# Minibinder variants against an HTH cro/C1-type domain-containing protein

A lone tryptophan sat among the aromatic, aliphatic and charged side chains of a mostly helical site on the target, an HTH cro/C1-type domain-containing protein. All structures and binding effects described here came from computation, not experiment.

Target sequence: MTYTIELLNMVKAKYDLASDYQLSKKLGVSTSRVSNWMKEKSSMDWDMAFQVADLLGMDDQKVVYGLLEDKYENPRLINVLSEGRTA

Starting minibinder, 73 residues: SPSPEEKEYLKEKKKFLKVVRKIVKKGKASDEELLALFESFRKALNAALRASRKAAVAVLDFHDEFIEWLDNN

Folding the sequences together gives this model.
């Protein structure tokens, strides 16, 4: 399960959204974008990441570093980025 | 005048871009240069996040494009 999906499930739980369709309406995006995120075909873009951080009351840094792990599968990059999460 | 956070971002951005330009000029990166790239990216990103979301998006978008370039070389 990607961090993108974890964040989206947290939004669904916080706002009591029963479906990905309702999630798409909450986020103001197409159902195809949500479907691609939930199918792990893509990660959310950085502007959406900040909107999700606002919805969840999360620190921007925590959301950004979590999503970087979705986008990059390079173990050396992930290790360096994990150290930045605690900055 | 720029805030202390914006000044720090611009300083770290310059260091990150200097590493990037060296790798581009050589056409490849050693393991040591990749570590320097990722460490300078982390510092630039952290400074950008402290400065503004706009700065963070610029660093992140640039880094996404550069990693794609590295994967193709």
């Amino acid at each position: 399960m990607t961090y993108t999906i974890e964040l989206l499930n947290m939004v669904k739980a916080k706002y009591d959204l029963a479906s990905d369709y309702q999630l798409s309406k909450k986020l103001g995006v197409s159902t195809s974008r949500v479907s691609n995120w939930m199918k792990e075909k893509s990660s959310m873009d950085w502007d959406m990441a900040f909107q999700v951080a606002d919805l969840l009351g999360m620190d921007d840094q925590k959301v950004v570093y979590g999503l970087l792990e979705d986008k990059y599968e390079n173990p050396r990059l992930i290790n360096v980025l994990s150290e930045g999460r605690t900055a | 005048s720029p805030s202390p956070e914006e000044k720090e971002y611009l300083k770290e951005k310059k260091k990150f871009l200097k590493v990037v330009r060296k790798i581009v000029k050589k056409g490849k990166a050693s393991d040591e240069e990749l570590l320097a790239l990722f460490e300078s990216f982390r510092k630039a990103l952290n400074a950008a996040l402290r400065a503004s979301r706009k700065a963070a998006v610029a660093v992140l978008d640039f880094h996404d494009e550069f990693i794609e370039w590295l994967d193709n070389n």

The binder met the site with helices 2 and 3. Each trial edited the incumbent, meaning the best design up to that point.

## Trial 1: D31Y+L35E

D31Y+L35E was predicted to leave binding about the same. On binder helix 2, Asp31 had formed a salt bridge with target Arg76, and Leu35 had rested against that arginine. Neither replacement held a steady target contact, which suggested that these interactions were dispensable. The starting design remained the incumbent.

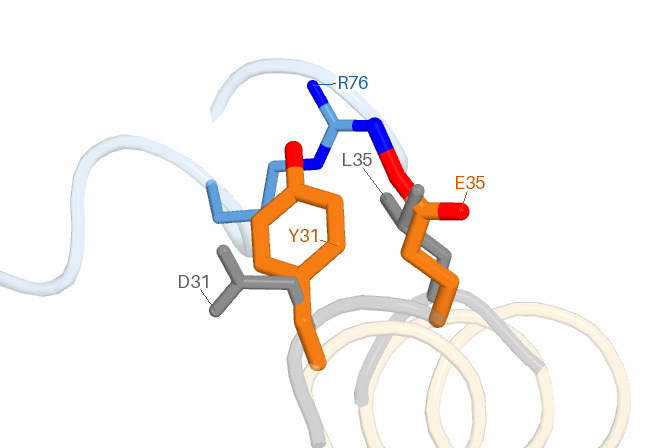
D31Y+L35E is shown near target Arg76, with old side chains gray, new ones orange and target residues blue. In every panel, a dashed line is a polar contact in that particular model; a bond that most other predictions lack is treated as absent in the text.

## Trial 2: L45W+R53F

L45W+R53F was predicted to impair binding severely and was dropped. Binder Leu45, on helix 2, had nestled against target Val64 and Tyr65, while Arg53, on helix 3, had lain on target Phe50 and paired with Asp54 and Asp60. The variant could not be placed reliably on the target. Crowding by tryptophan and loss of the positive charge were both plausible causes.

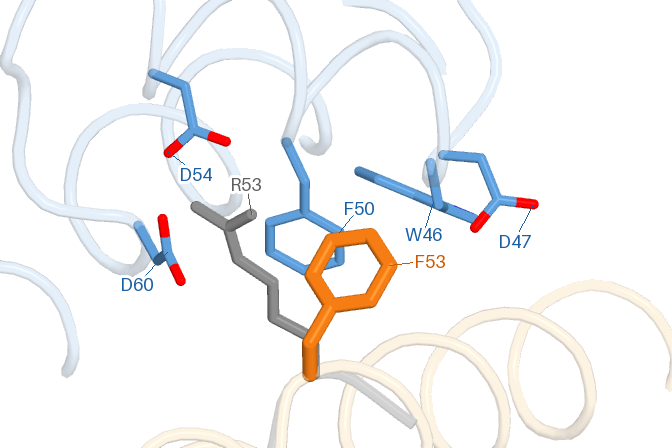
R53F is overlaid on the earlier design's pose, beside target Trp46, Asp47, Phe50, Asp54 and Asp60.

## Trial 3: A56K

For A56K, the prediction was greatly impaired binding. Binder Ala56, on helix 3, had only grazed target Phe50. Lysine pressed against that ring and formed a salt bridge with target Asp60, but binder Leu49 shifted from Phe50 to Asp60. The long side chain may have disturbed packing worth more than the new charge pair, and alanine stayed.

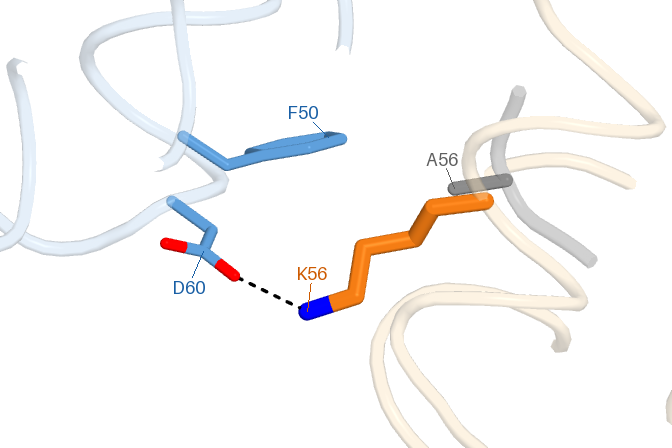
A56K is shown with target Phe50 and Asp60.

## Trial 4: E39I

E39I was predicted to improve binding and entered the incumbent. Binder Glu39, on helix 2, had brushed target Val80, and isoleucine made no persistent target contact, so direct packing did not explain the gain. Nearby, binder Phe38 moved from target Val80 to Leu81, and the backbone of binder Ala29 gained a hydrogen bond to target Arg76. Removing a charge beside a nonpolar patch may have helped.

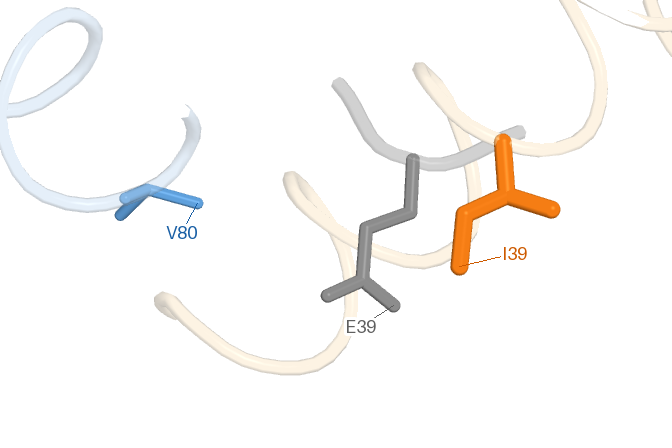
E39I is shown beside target Val80.

## Trial 5: I67M

With I67M, predicted binding hardly changed. Methionine lay against target Tyr72, as the binder's isoleucine on helix 3 had done, although some helix 2 contacts rearranged. Either hydrophobic side chain seemed adequate beside the ring, and the incumbent kept Ile67.

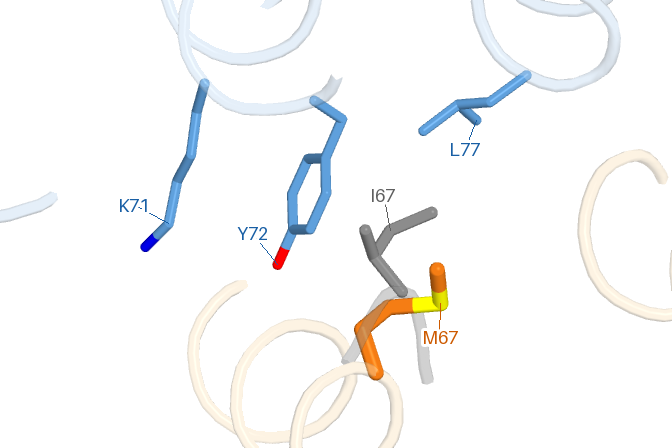
I67M appears with target Lys71, Tyr72 and Leu77.

## Trial 6: R53Y

R53Y was predicted to impair binding sharply and was not kept. Tyrosine preserved the binder's contact with target Phe50 but could not reproduce the arginine's salt bridges to target Asp54 and Asp60. Binder Leu45 also lost touch with target Val64. The likeliest reading was that this acidic patch needed a positive partner as well as packing.

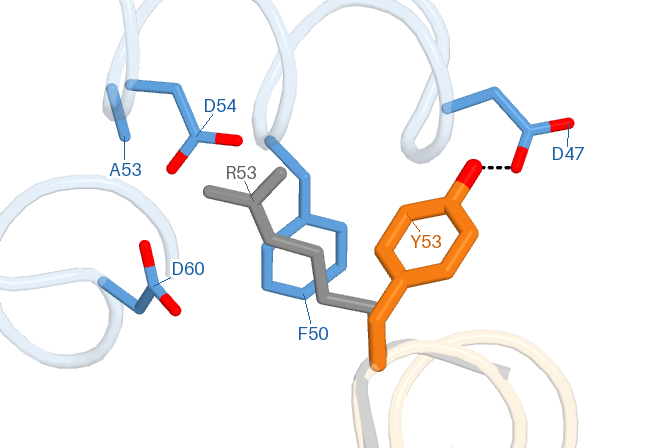
R53Y is shown among target Asp47, Phe50, Ala53, Asp54 and Asp60.

## Trial 7: D64E

D64E made little difference to predicted binding. On binder helix 3, Asp64 had hydrogen-bonded to target Trp46 and paired with Lys71, whereas the longer glutamate only skimmed Trp46. New contacts elsewhere, including binder Ile39 with target Val80, may have compensated. The incumbent was unchanged.

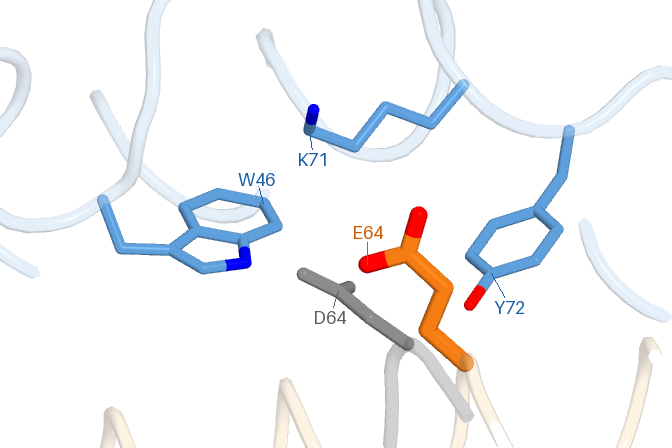
D64E appears with target Trp46, Lys71 and Tyr72.

## Trial 8: V57R+D64S

Together, V57R+D64S were predicted to impair binding, and neither was retained. On helix 3, binder position 57 exchanged valine's contact with target Phe50 for a salt bridge to Asp47. Binder Ser64 lost the aspartate's links to target Trp46 and Lys71 and only just reached Tyr72. The new charge pair apparently fell short of what was lost, though the cost could not be assigned to either edit.

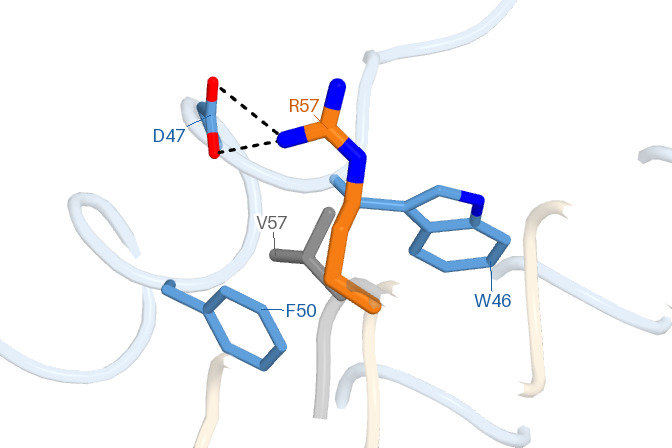
V57R is shown with target Trp46, Asp47 and Phe50.

## Trial 9: L70K

Predicted binding held roughly level with L70K. Binder Leu70, on helix 3, had touched target Leu77, while lysine found no lasting partner. Binder Leu34 picked up Leu77, and Glu32 replaced Asp31 in the salt bridge to target Arg76. Other residues thus seemed able to cover this region, and the incumbent stood.

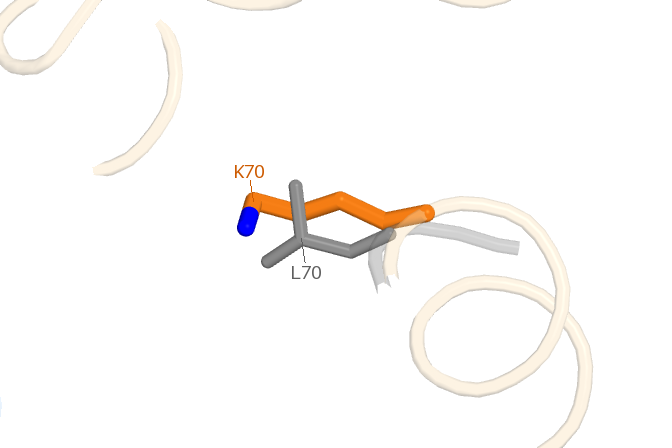
L70K is shown with the old binder overlaid on the new pose and no target residue near enough to draw.

## Trial 10: F41L

F41L was predicted to improve binding and joined E39I in the incumbent. Binder Phe41, on helix 2, had leaned on target Leu68, whereas leucine made only light contact with Leu68 and Leu81. Along the helix, binder Leu34, Leu35 and Ile39 gained packing against target Leu77, Arg76 and Val80, respectively, while binder Asp31 lost its salt bridge. The smaller side chain may have let the helix settle more favorably.

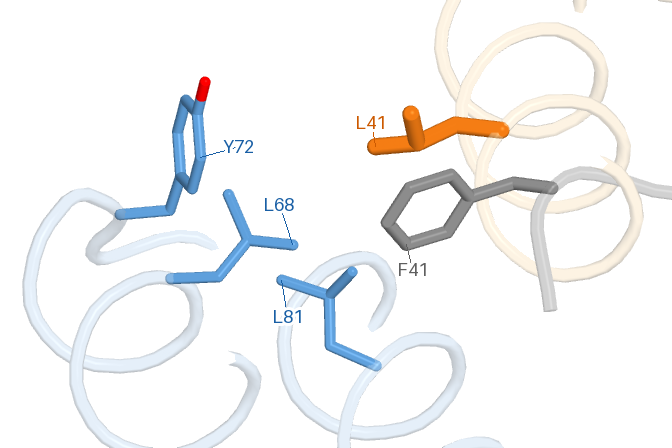
F41L appears among target Leu68, Tyr72 and Leu81.

## Trial 11: N46L

A large impairment of binding was predicted for N46L. Binder Asn46, on helix 2, had both touched and hydrogen-bonded to target Tyr65. Leucine, similar in size but lacking the polar amide, made only glancing contact with target Gln61 and Tyr65. The lost hydrogen bond probably mattered, although packing also shifted along the helix. Asparagine was retained.

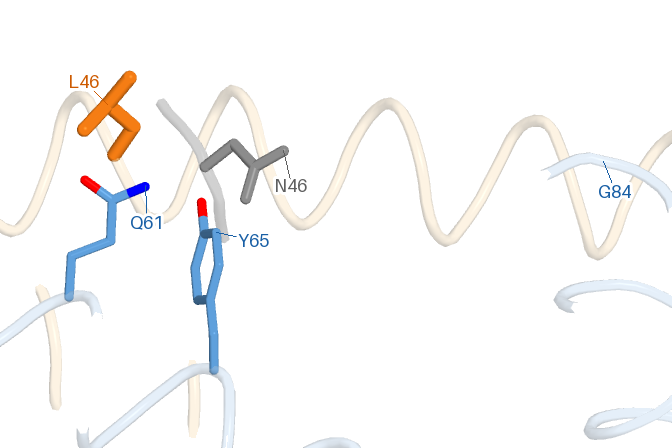
N46L is shown with target Gln61, Tyr65 and Gly84.

## Trial 12: L41V+D61V

L41V+D61V was predicted to impair binding heavily and was set aside. Binder Val41 lost leucine's light contacts with target Leu68 and Leu81, while binder position 61, on helix 3, grazed target Trp46 before and after. Binder Leu34 and Leu35 lost their packing on target Leu77 and Arg76. Valine may have been too short at 41, and it generally suits helices poorly, but neither edit was tested alone.

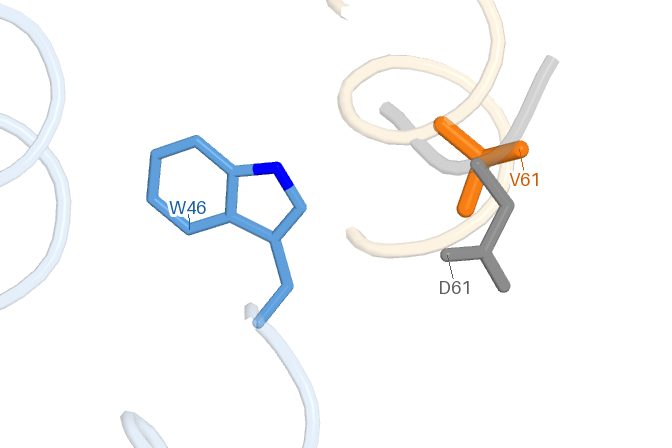
D61V is shown beside target Trp46.

## Trial 13: R53L+L60F

R53L+L60F left predicted binding severely impaired, so the incumbent stayed. Binder Leu60, on helix 3, had fitted among target Trp46, Val64 and Leu68, and the variant yielded no trustworthy arrangement of the complex. Leucine at 53 could not pair with the target's aspartates, a loss that might alone have sufficed, given R53Y. Crowding by binder Phe60 remained only a possibility.

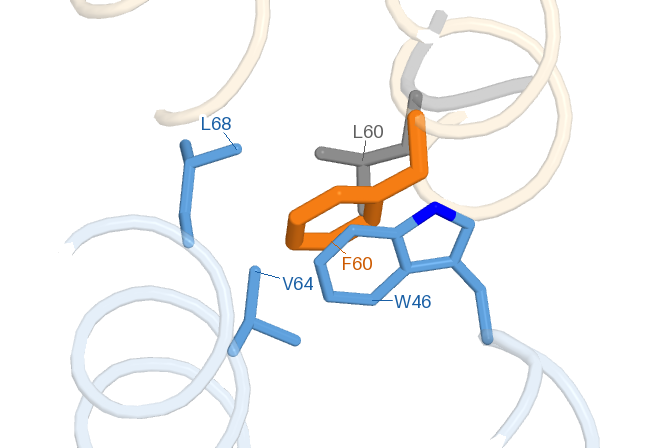
L60F is overlaid on the earlier design's pose, among target Trp46, Val64 and Leu68.

## Trial 14: L34I+A56M

L34I+A56M was predicted to impair binding greatly and was discarded. On helix 2, binder Ile34 kept leucine's contact with target Leu77. Binder Met56 touched target Phe50, as alanine had, and extended to Asp60. As with A56K, binder Leu49 moved from Phe50 to Asp60, and packing at target Val64 and Tyr65 also suffered. The repeated shift pointed to excess bulk at 56, without excluding a cost from L34I.

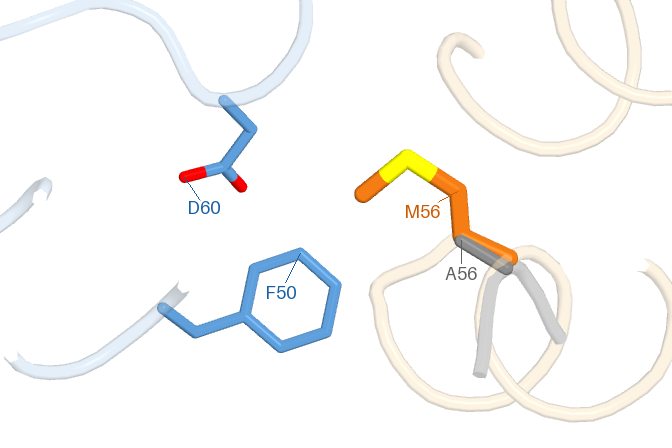
A56M appears with target Phe50 and Asp60.

## Trial 15: L45I

L45I was predicted to impair binding by a wide margin. Binder Leu45 had spanned target Val64 and Tyr65, but isoleucine held only Tyr65, and binder Arg42 lost packing against target Val80 and Glu83. Because these isomers differ only in where they branch, shape seemed to matter beyond hydrophobicity. Leucine stayed.

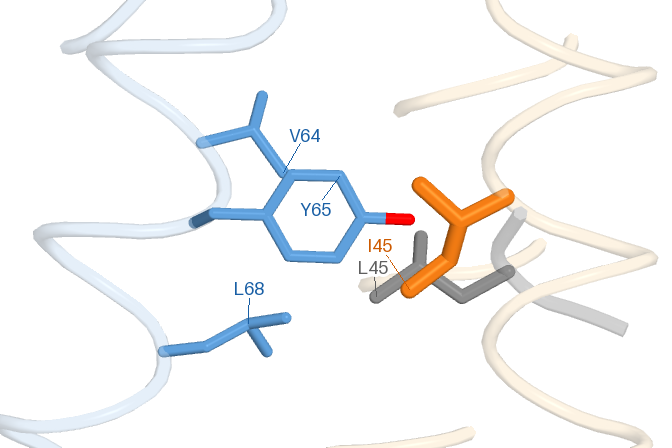
L45I is shown with target Val64, Tyr65 and Leu68.

## Trial 16: I39M

Binding was predicted to be impaired by I39M, which was not carried forward. Both binder side chains rested on target Val80, though binder Leu34 lost contact with target Leu77. The contacts explained little; compact isoleucine may have suited this spot better than the more flexible methionine or glutamate.

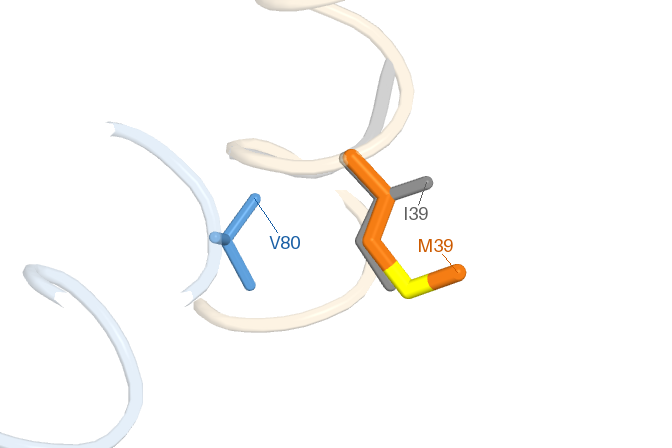
I39M is shown beside target Val80.

## Trial 17: R42V+V57A

R42V+V57A was predicted to improve binding, and the variant became the incumbent. On helix 2, binder Arg42 had contacted target Tyr65, Val80, Glu83 and Gly84, with hydrogen bonding and a salt bridge to Glu83. Valine instead sat against target Val80, Leu81 and Gly84. Binder Ala57 only brushed target Trp46, Asp47 and Phe50, where valine had packed. A compact nonpolar fit at 42 or relief of crowding at 57 could have helped, but their effects were not separated.

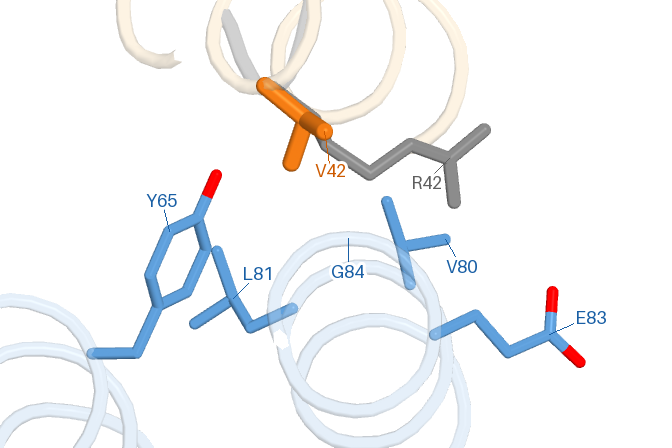
R42V appears with target Tyr65, Val80, Leu81, Glu83 and Gly84.

## E39I+F41L+R42V+V57A

The best design overall carried E39I+F41L+R42V+V57A. Together these edits were predicted to improve binding greatly over the start, and the interface was modelled with confidence.

Final sequence: SPSPEEKEYLKEKKKFLKVVRKIVKKGKASDEELLALFISLVKALNAALRASRKAAAAVLDFHDEFIEWLDNN

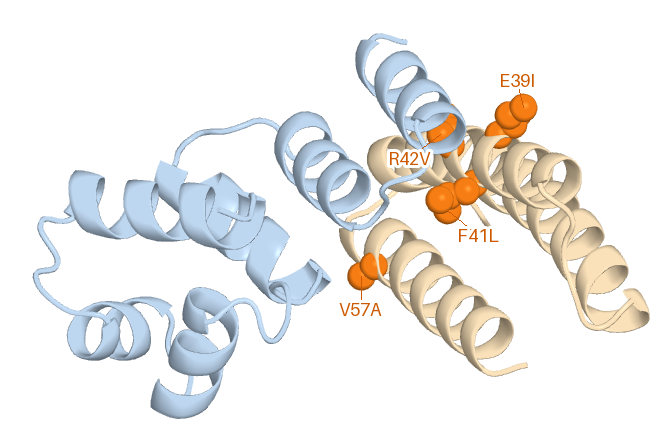
The whole final complex is shown with the target pale blue, the binder pale orange and side chains that differ from the start as orange spheres.

## What the predictions favored against this target

The predictions favored a hydrophobic binder face with well-placed polar groups. The clearest preferences were binder Arg53 for target Asp54 and Asp60, binder Asn46 for a hydrogen bond to target Tyr65, and binder Leu45 for target Val64 and Tyr65. Binder Phe38, Leu49 and Leu60 supplied further packing, although none was edited alone.

Around these, the favored binder side chains were nonpolar and modest in size: isoleucine at 39, leucine at 41, alanine at 56 and, as a pair, valine at 42 with alanine at 57. Positions 31, 35, 67 and 70 tolerated the replacements tried, and 64 accepted glutamate.

The predictions argued against removing the charge at 53, making 46 nonpolar, altering the branching at 45 or lengthening 56. Added salt bridges were no guarantee of better predicted binding, particularly where packing against target Phe50 was lost.